Interviewer: The target is a bacterial bAvd-like domain-containing protein: MFYENMPLYLLLIEILKIEYTYIHNVQKEYKYSLGDEVICLTWNIIDLFIEAQTTNANTGEKKKIVTTIAQKLECLKLRIRFLTELKQLSLHQTTHINELVVGIGKMIGSWQKNV

The starting minibinder is: SLEEEFDKLLKELKEDFKKLKKKGKDGDEKLLDKIVKKIAKLLAIIGKASDDGDEETKEELDEKFEEFADESNNN

Structure prediction before any mutation:
Amino acid sequence: MFYENMPLYLLLIEILKIEYTYIHNVQKEYKYSLGDEVICLTWNIIDLFIEAQTTNANTGEKKKIVTTIAQKLECLKLRIRFLTELKQLSLHQTTHINELVVGIGKMIGSWQKNV
Amino acid sequence: SLEEEFDKLLKELKEDFKKLKKKGKDGDEKLLDKIVKKIAKLLAIIGKASDDGDEETKEELDEKFEEFADESNNN
């Protein structure tokens, strides 16, 4: 199956679109630091996902990439939480993003089990 | 009920995903959008069960979602 049709990829692209929308309204002092980091982490996860699709599972290299994705997802969660604590995301916005992050986490966990 | 709403939506999602697999790389952009929105809605229902403190329902729906995730990784 082409990676662009994979549910994990679809969720990563969806959360990226939502991040650009929500971070647009973050105050300047946080937008170009925490805001940019949220977006960059999501792009890094997408890039690693794409790299994993061309990596041979037999060498253990693919498993290392998937583990790195899981670690970066935890980093992303932390930055989203911090934006909420700084009142740069509303409760609704935070809930919306976190629901997608939960789904992404479950799909990554499934992927780790199978590589 | 949340369970009934989830089960109906999951069934619809699985049918859309079957269509996607038949199309291969020629996947319809509208079909892809439908799939991601249904996944997001399933996750929102799980979130609602969690917010309601209904841990039994949350765990049941989590298991169903994880089964779908496993199936999507094996294709």
């Amino acid at each position: 199956m082409f990676y662009e049709n994979m549910p994990l990829y679809l969720l990563l692209i969806e959360i990226l679109k939502i991040e650009y929308t929500y971070i647009h309204n973050v105050q300047k002092e946080y937008k170009y630091s925490l805001g940019d980091e949220v977006i960059c982490l999501t792009w890094n996860i997408i890039d690693l996902f794409i790299e994993a699709q061309t990596t041979n599972a037999n060498t253990g290299e693919k498993k290392k990439i998937v583990t790195t994705i899981a670690q970066k997802l935890e980093c992303l969660k932390l930055r989203i939480r911090f934006l909420t604590e700084l009142k740069q995301l509303s409760l609704h916005q935070t809930t919306h993003i976190n629901e997608l992050v939960v789904g992404i986490g479950k799909m990554i966990g499934s992927w780790q089990k199978n590589v | 009920s949340l369970e009934e709403e989830f089960d109906k939506l999951l069934k619809e999602l699985k049918e859309d995903f079957k269509k996607l697999k038949k199309k291969g790389k020629d996947g319809d952009e509208k079909l892809l959008d439908k799939i991601v929105k249904k996944i997001a809605k399933l996750l929102a229902i799980i979130g609602k069960a969690s917010d309601d403190g209904d841990e039994e329902t949350k765990e049941e729906l989590d298991e169903k979602f994880e089964e779908f995730a496993d199936e999507s990784n094996n294709n």

Designer: Every structure and binding outcome here is a computed prediction, with no measurement behind it.

Interviewer: Would the binder swap L43G help or hurt the predicted interaction?

Designer: Hurt, badly. L43, in helix 2, lies against the target's E99, L100 and G103, whereas glycine only grazes V102. Losing the side chain probably leaves a hollow, and glycine may also loosen the helix.

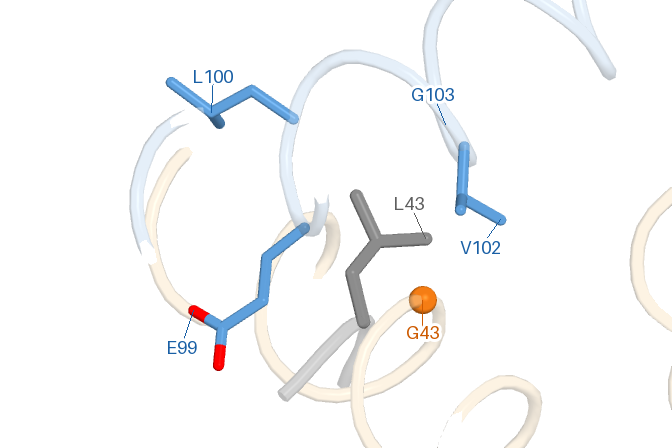
L43G near target E99, L100, V102 and G103, with the old side chain gray, the new orange and target residues blue. Each close-up shows one of several predicted models, with close polar atoms joined by dashes; the discussion ignores those that don't recur across predictions.

Interviewer: For predicted binding, is L20F an upgrade or a downgrade?

Designer: A steep downgrade. Both side chains at this helix 1 position touch target N5, but the ring may be too bulky. The binder shifts, losing G24's backbone hydrogen bond to N5 and K25's contact with target F2.

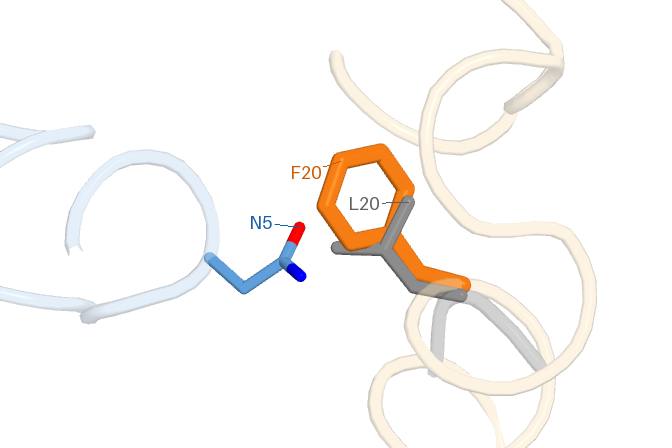
L20F beside target N5.

Interviewer: Suppose I say K21L would impair recognition. True?

Designer: Not true; predicted recognition stays steady. Leucine in helix 1 settles against target M1, which lysine only brushed, but the binder's L32 and V36 lose touch with target N5 and L11.

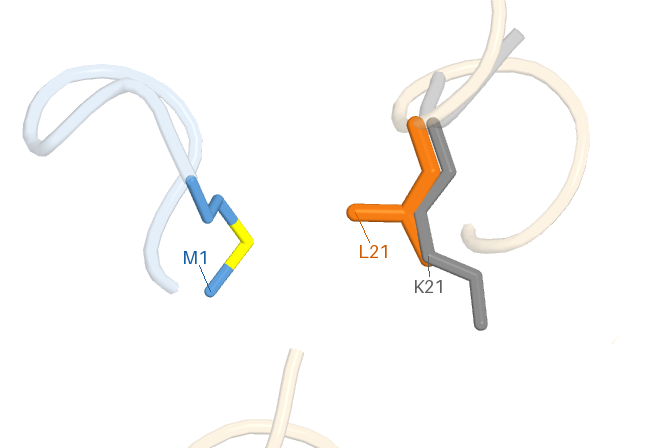
K21L beside target M1.

Interviewer: True or false: N75T would cost some binding.

Designer: False; binding is predicted to hold. The binder's last residue goes from skimming target M1 to having no stable partner, so little seems at stake.

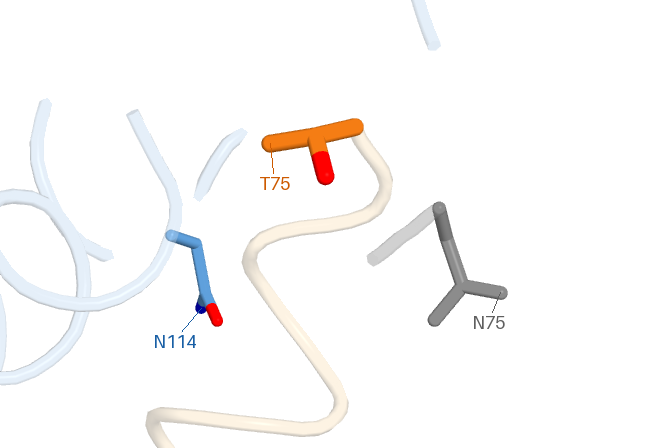
N75T with target N114.

Interviewer: Would L20R help or hurt?

Designer: It hurts predicted binding severely. Arginine trades leucine's contact with target N5 for hydrogen bonds to N5 and the E4 backbone. Yet the binder shifts, and its G24 and K25 lose their contacts, as with phenylalanine. New hydrogen bonds apparently cannot make up for a disturbed fit.

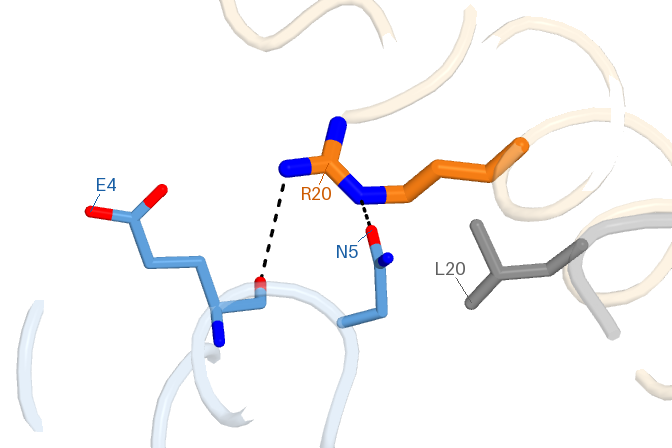
L20R beside target E4 and N5.

Interviewer: Is E66D an upgrade or a downgrade?

Designer: A predicted upgrade, and it becomes the current lead. Glutamate in helix 3 both leans on target K106 and forms a salt bridge with it; aspartate keeps only the bridge. The shorter acid may hold that charge pair with less flexibility to give up, though the contacts don't establish this.

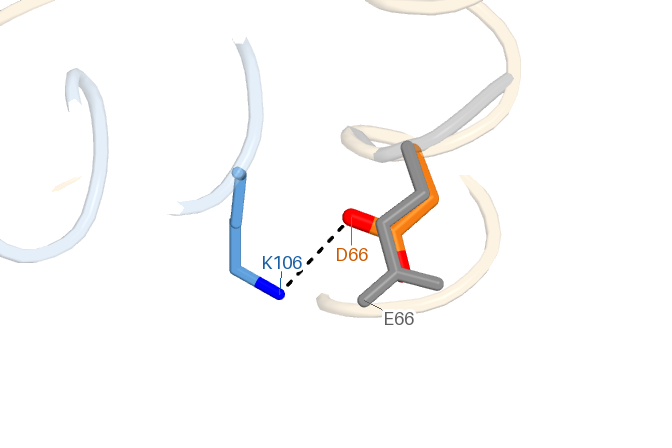
E66D beside target K106.

Interviewer: On that lead, A69N would impair recognition. True?

Designer: True, predicted recognition suffers greatly. The small alanine in helix 3 nestles against target M107. Asparagine only skims M6, P7 and M107, and the binder sits differently. A larger, polar group probably fits this hydrophobic patch poorly.

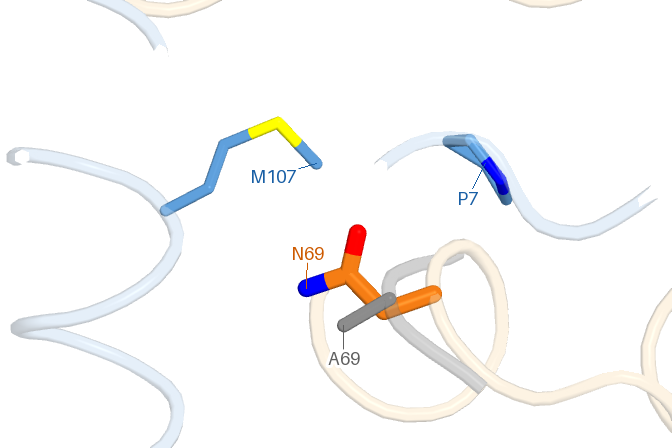
A69N near target P7 and M107.

Interviewer: True or false: L32I would cost some binding.

Designer: False; the model retains it. Leucine in helix 2 touches target N5 and L10, and isoleucine keeps only L10. The binder's V36 also loses target L11, I39 loses P7, and K37 loses a salt bridge with E14, while K21 gains M1.

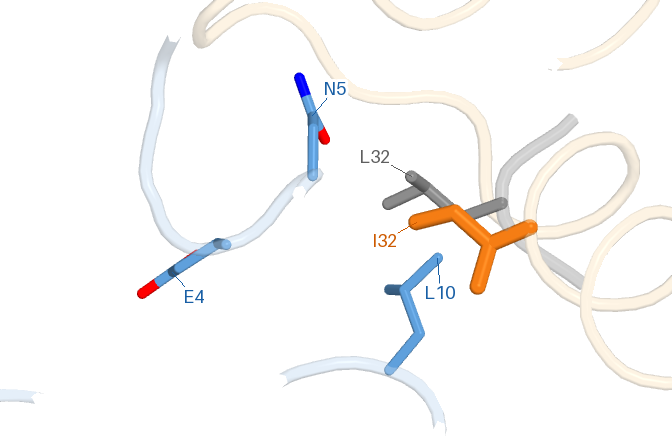
L32I near target E4, N5 and L10.

Interviewer: Would N75R help or hurt?

Designer: Neither, really, in the prediction. Instead of brushing target M1, the tail reaches N114 and makes a backbone hydrogen bond with target K62. Meanwhile, binder D70 loses its salt bridge to target K113.

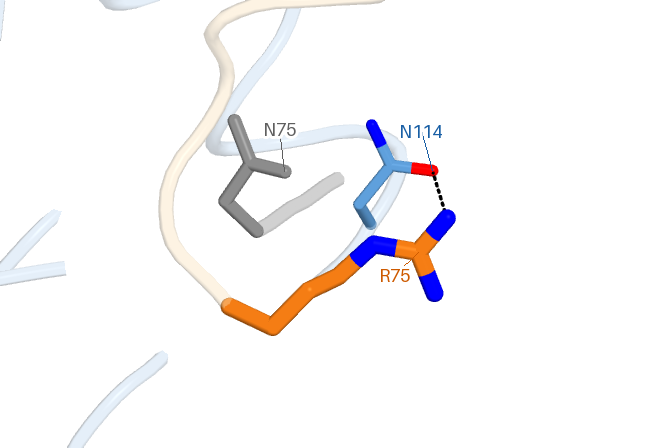
N75R beside target N114.

Interviewer: Is A44Y an upgrade or a downgrade?

Designer: A large predicted downgrade. Alanine in helix 2 only grazes target E99, and with tyrosine the model cannot place the binder reliably. The ring may simply lack room, but there are no dependable contacts to confirm that.

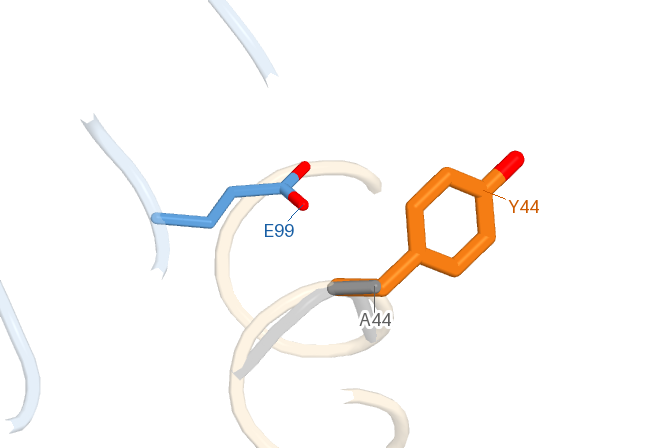
A44Y near target E99, with the variant laid onto the earlier design's pose.

Interviewer: My claim is that L32K would impair recognition. True?

Designer: Not true; predicted recognition improves, making this the current lead, with E66D carried along. Lysine keeps target L10 and gives up N5. The losses at binder V36, K37 and I39 match those with isoleucine, so contacts don't explain the gain. Perhaps lysine's carbon chain covers L10 while its charged tip suits the surrounding water.

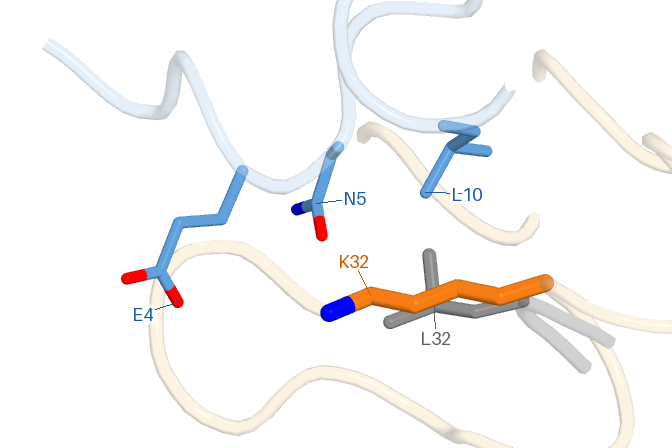
L32K near target E4, N5 and L10.

Interviewer: True or false: A44G would cost that lead some binding.

Designer: False; predicted binding is retained. Glycine skims target E99 just as alanine does, although binder F65 loses target M107. Taken with the tyrosine variant, this suggests that smallness is what matters here.

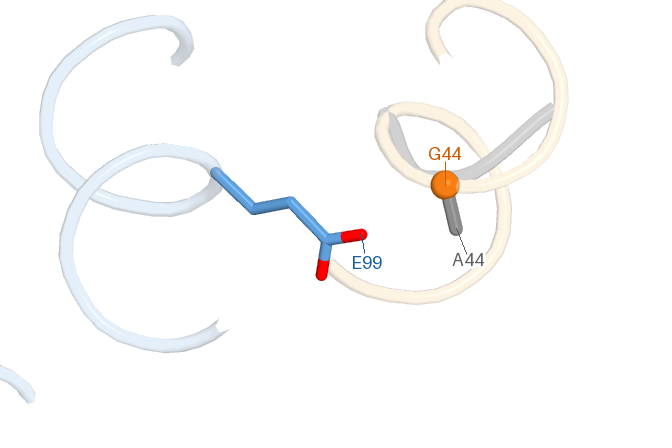
A44G near target E99.

Interviewer: Would K25P help or hurt?

Designer: Neither, by the prediction. Proline in this loop keeps lysine's contact with target F2 and adds E4, and binder K23 gains a backbone hydrogen bond to N5. Possibly offsetting that, binder I35 and F65 lose target L10 and M107.

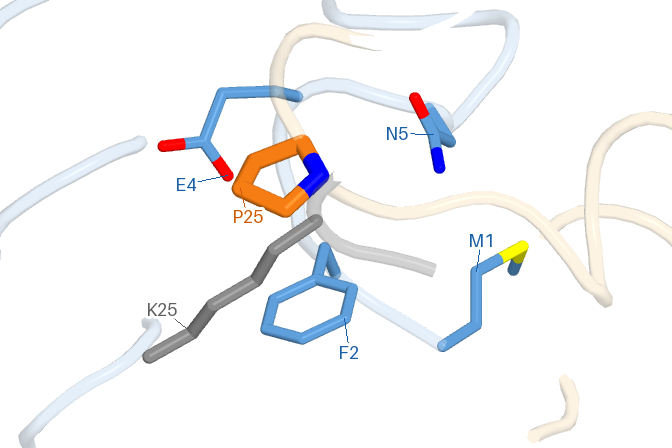
K25P near target M1, F2, E4 and N5.

Interviewer: Upgrade or downgrade for I35A?

Designer: Neither; a sideways move in predicted binding. Trimming this helix 2 residue removes its contact with target L10, but binder F17 reaches L10 and V36 regains L11, which may compensate. Binder D33 also comes near the like-charged target E14.

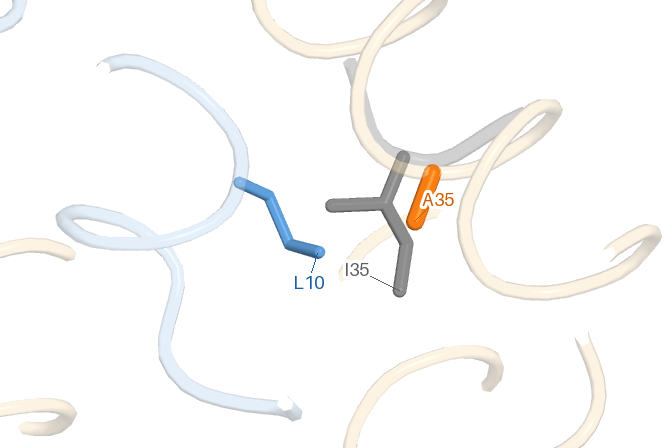
I35A beside target L10.

Interviewer: F65L would impair recognition. True?

Designer: Not true; it is expected to stay level. The helix 3 phenylalanine spans target G103, K106 and M107, while leucine reaches only K106. Binder L43 picks up target V102. The aromatic ring appears dispensable.

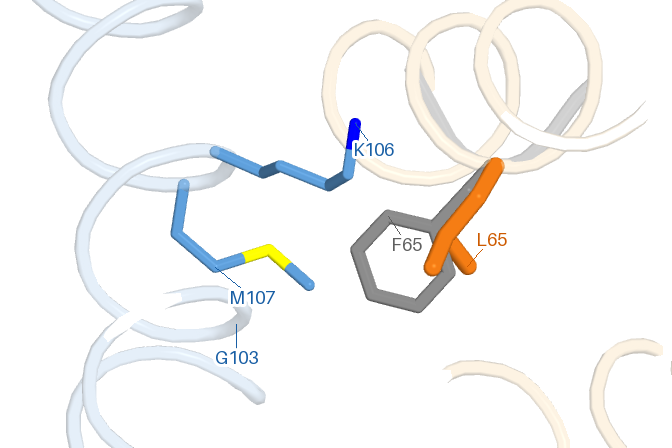
F65L near target G103, K106 and M107.

Interviewer: True or false: L43V would cost some binding.

Designer: False; computed binding holds. Valine keeps target E99 and exchanges G103 for V102. Binder F65 also loses G103, while D70 and N75 gain hydrogen bonds to target N114 and M1. Unlike glycine, valine presumably still fills enough space.

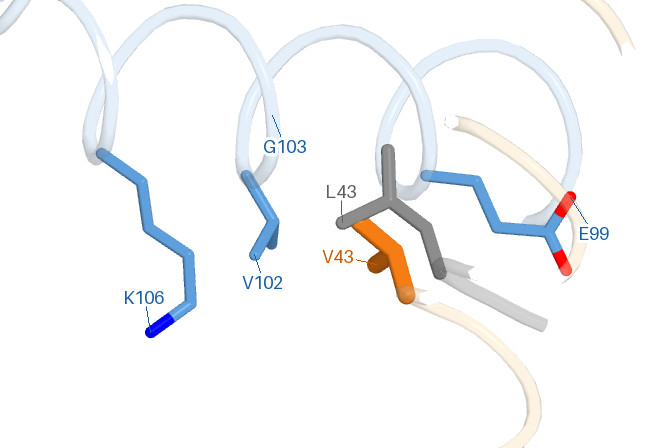
L43V near target E99, V102, G103 and K106.

Interviewer: Would F17W help or hurt?

Designer: Neither, as modelled. The larger ring in helix 1 keeps phenylalanine's contact with target P7 and extends to M1. As with K21L, reaching M1 brings no clear benefit.

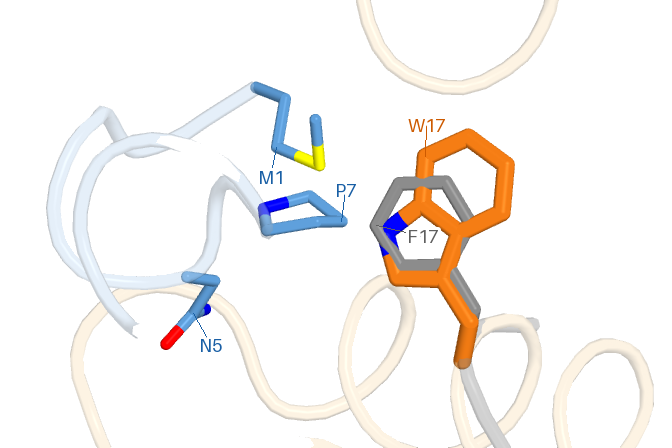
F17W near target M1, N5 and P7.

Interviewer: Is A69E an upgrade or a downgrade?

Designer: A predicted downgrade. Glutamate keeps alanine's contact with target M107 and adds a hydrogen bond to S110. However, binder F65 loses target G103, F68 loses M107, and N73 loses its hydrogen bond to the M107 backbone. Like asparagine, a larger polar residue seems to disrupt this close fit.

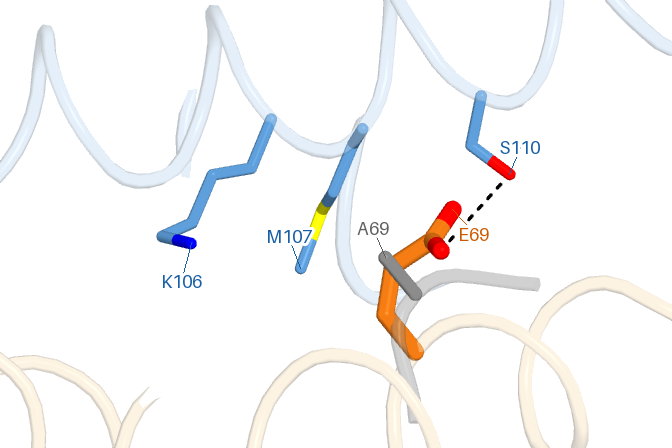
A69E near target K106, M107 and S110.

Interviewer: Which design comes out best overall?

Designer: The one carrying E66D and L32K, which has a confidently modelled interface and is predicted to bind better than the start: SLEEEFDKLLKELKEDFKKLKKKGKDGDEKLKDKIVKKIAKLLAIIGKASDDGDEETKEELDEKFDEFADESNNN

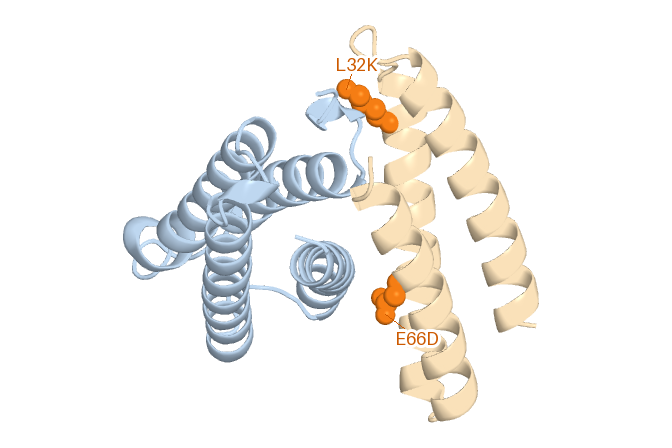
The final complex, with the target pale blue, the binder pale orange and the side chains that differ from the start as orange spheres.

Interviewer: What does this target want from a binder?

Designer: The predictions favor hydrophobic contact bordered by polar partners. Binder F17, V36, I39, F65 and F68 cover target P7, L10, L11 and M107. Binder D62 and D66 pair with target K106, with aspartate preferred to glutamate at 66, while D70 and N73 hydrogen-bond to S110 and the M107 backbone. Lysine is favored at 32, beside target L10.

The sensitive binder positions seem to depend on fit. The predictions favor leucine at 20 against target N5, leucine or valine at 43 against E99, alanine or glycine at 44, and alanine at 69 against M107. They argue against phenylalanine or arginine at 20, glycine at 43, tyrosine at 44, and larger polar residues at 69, even when a new hydrogen bond forms. Positions 17, 21, 25, 35, 65 and 75 tolerate the swaps tried, but extra contacts near the target's ends bring no clear predicted gain.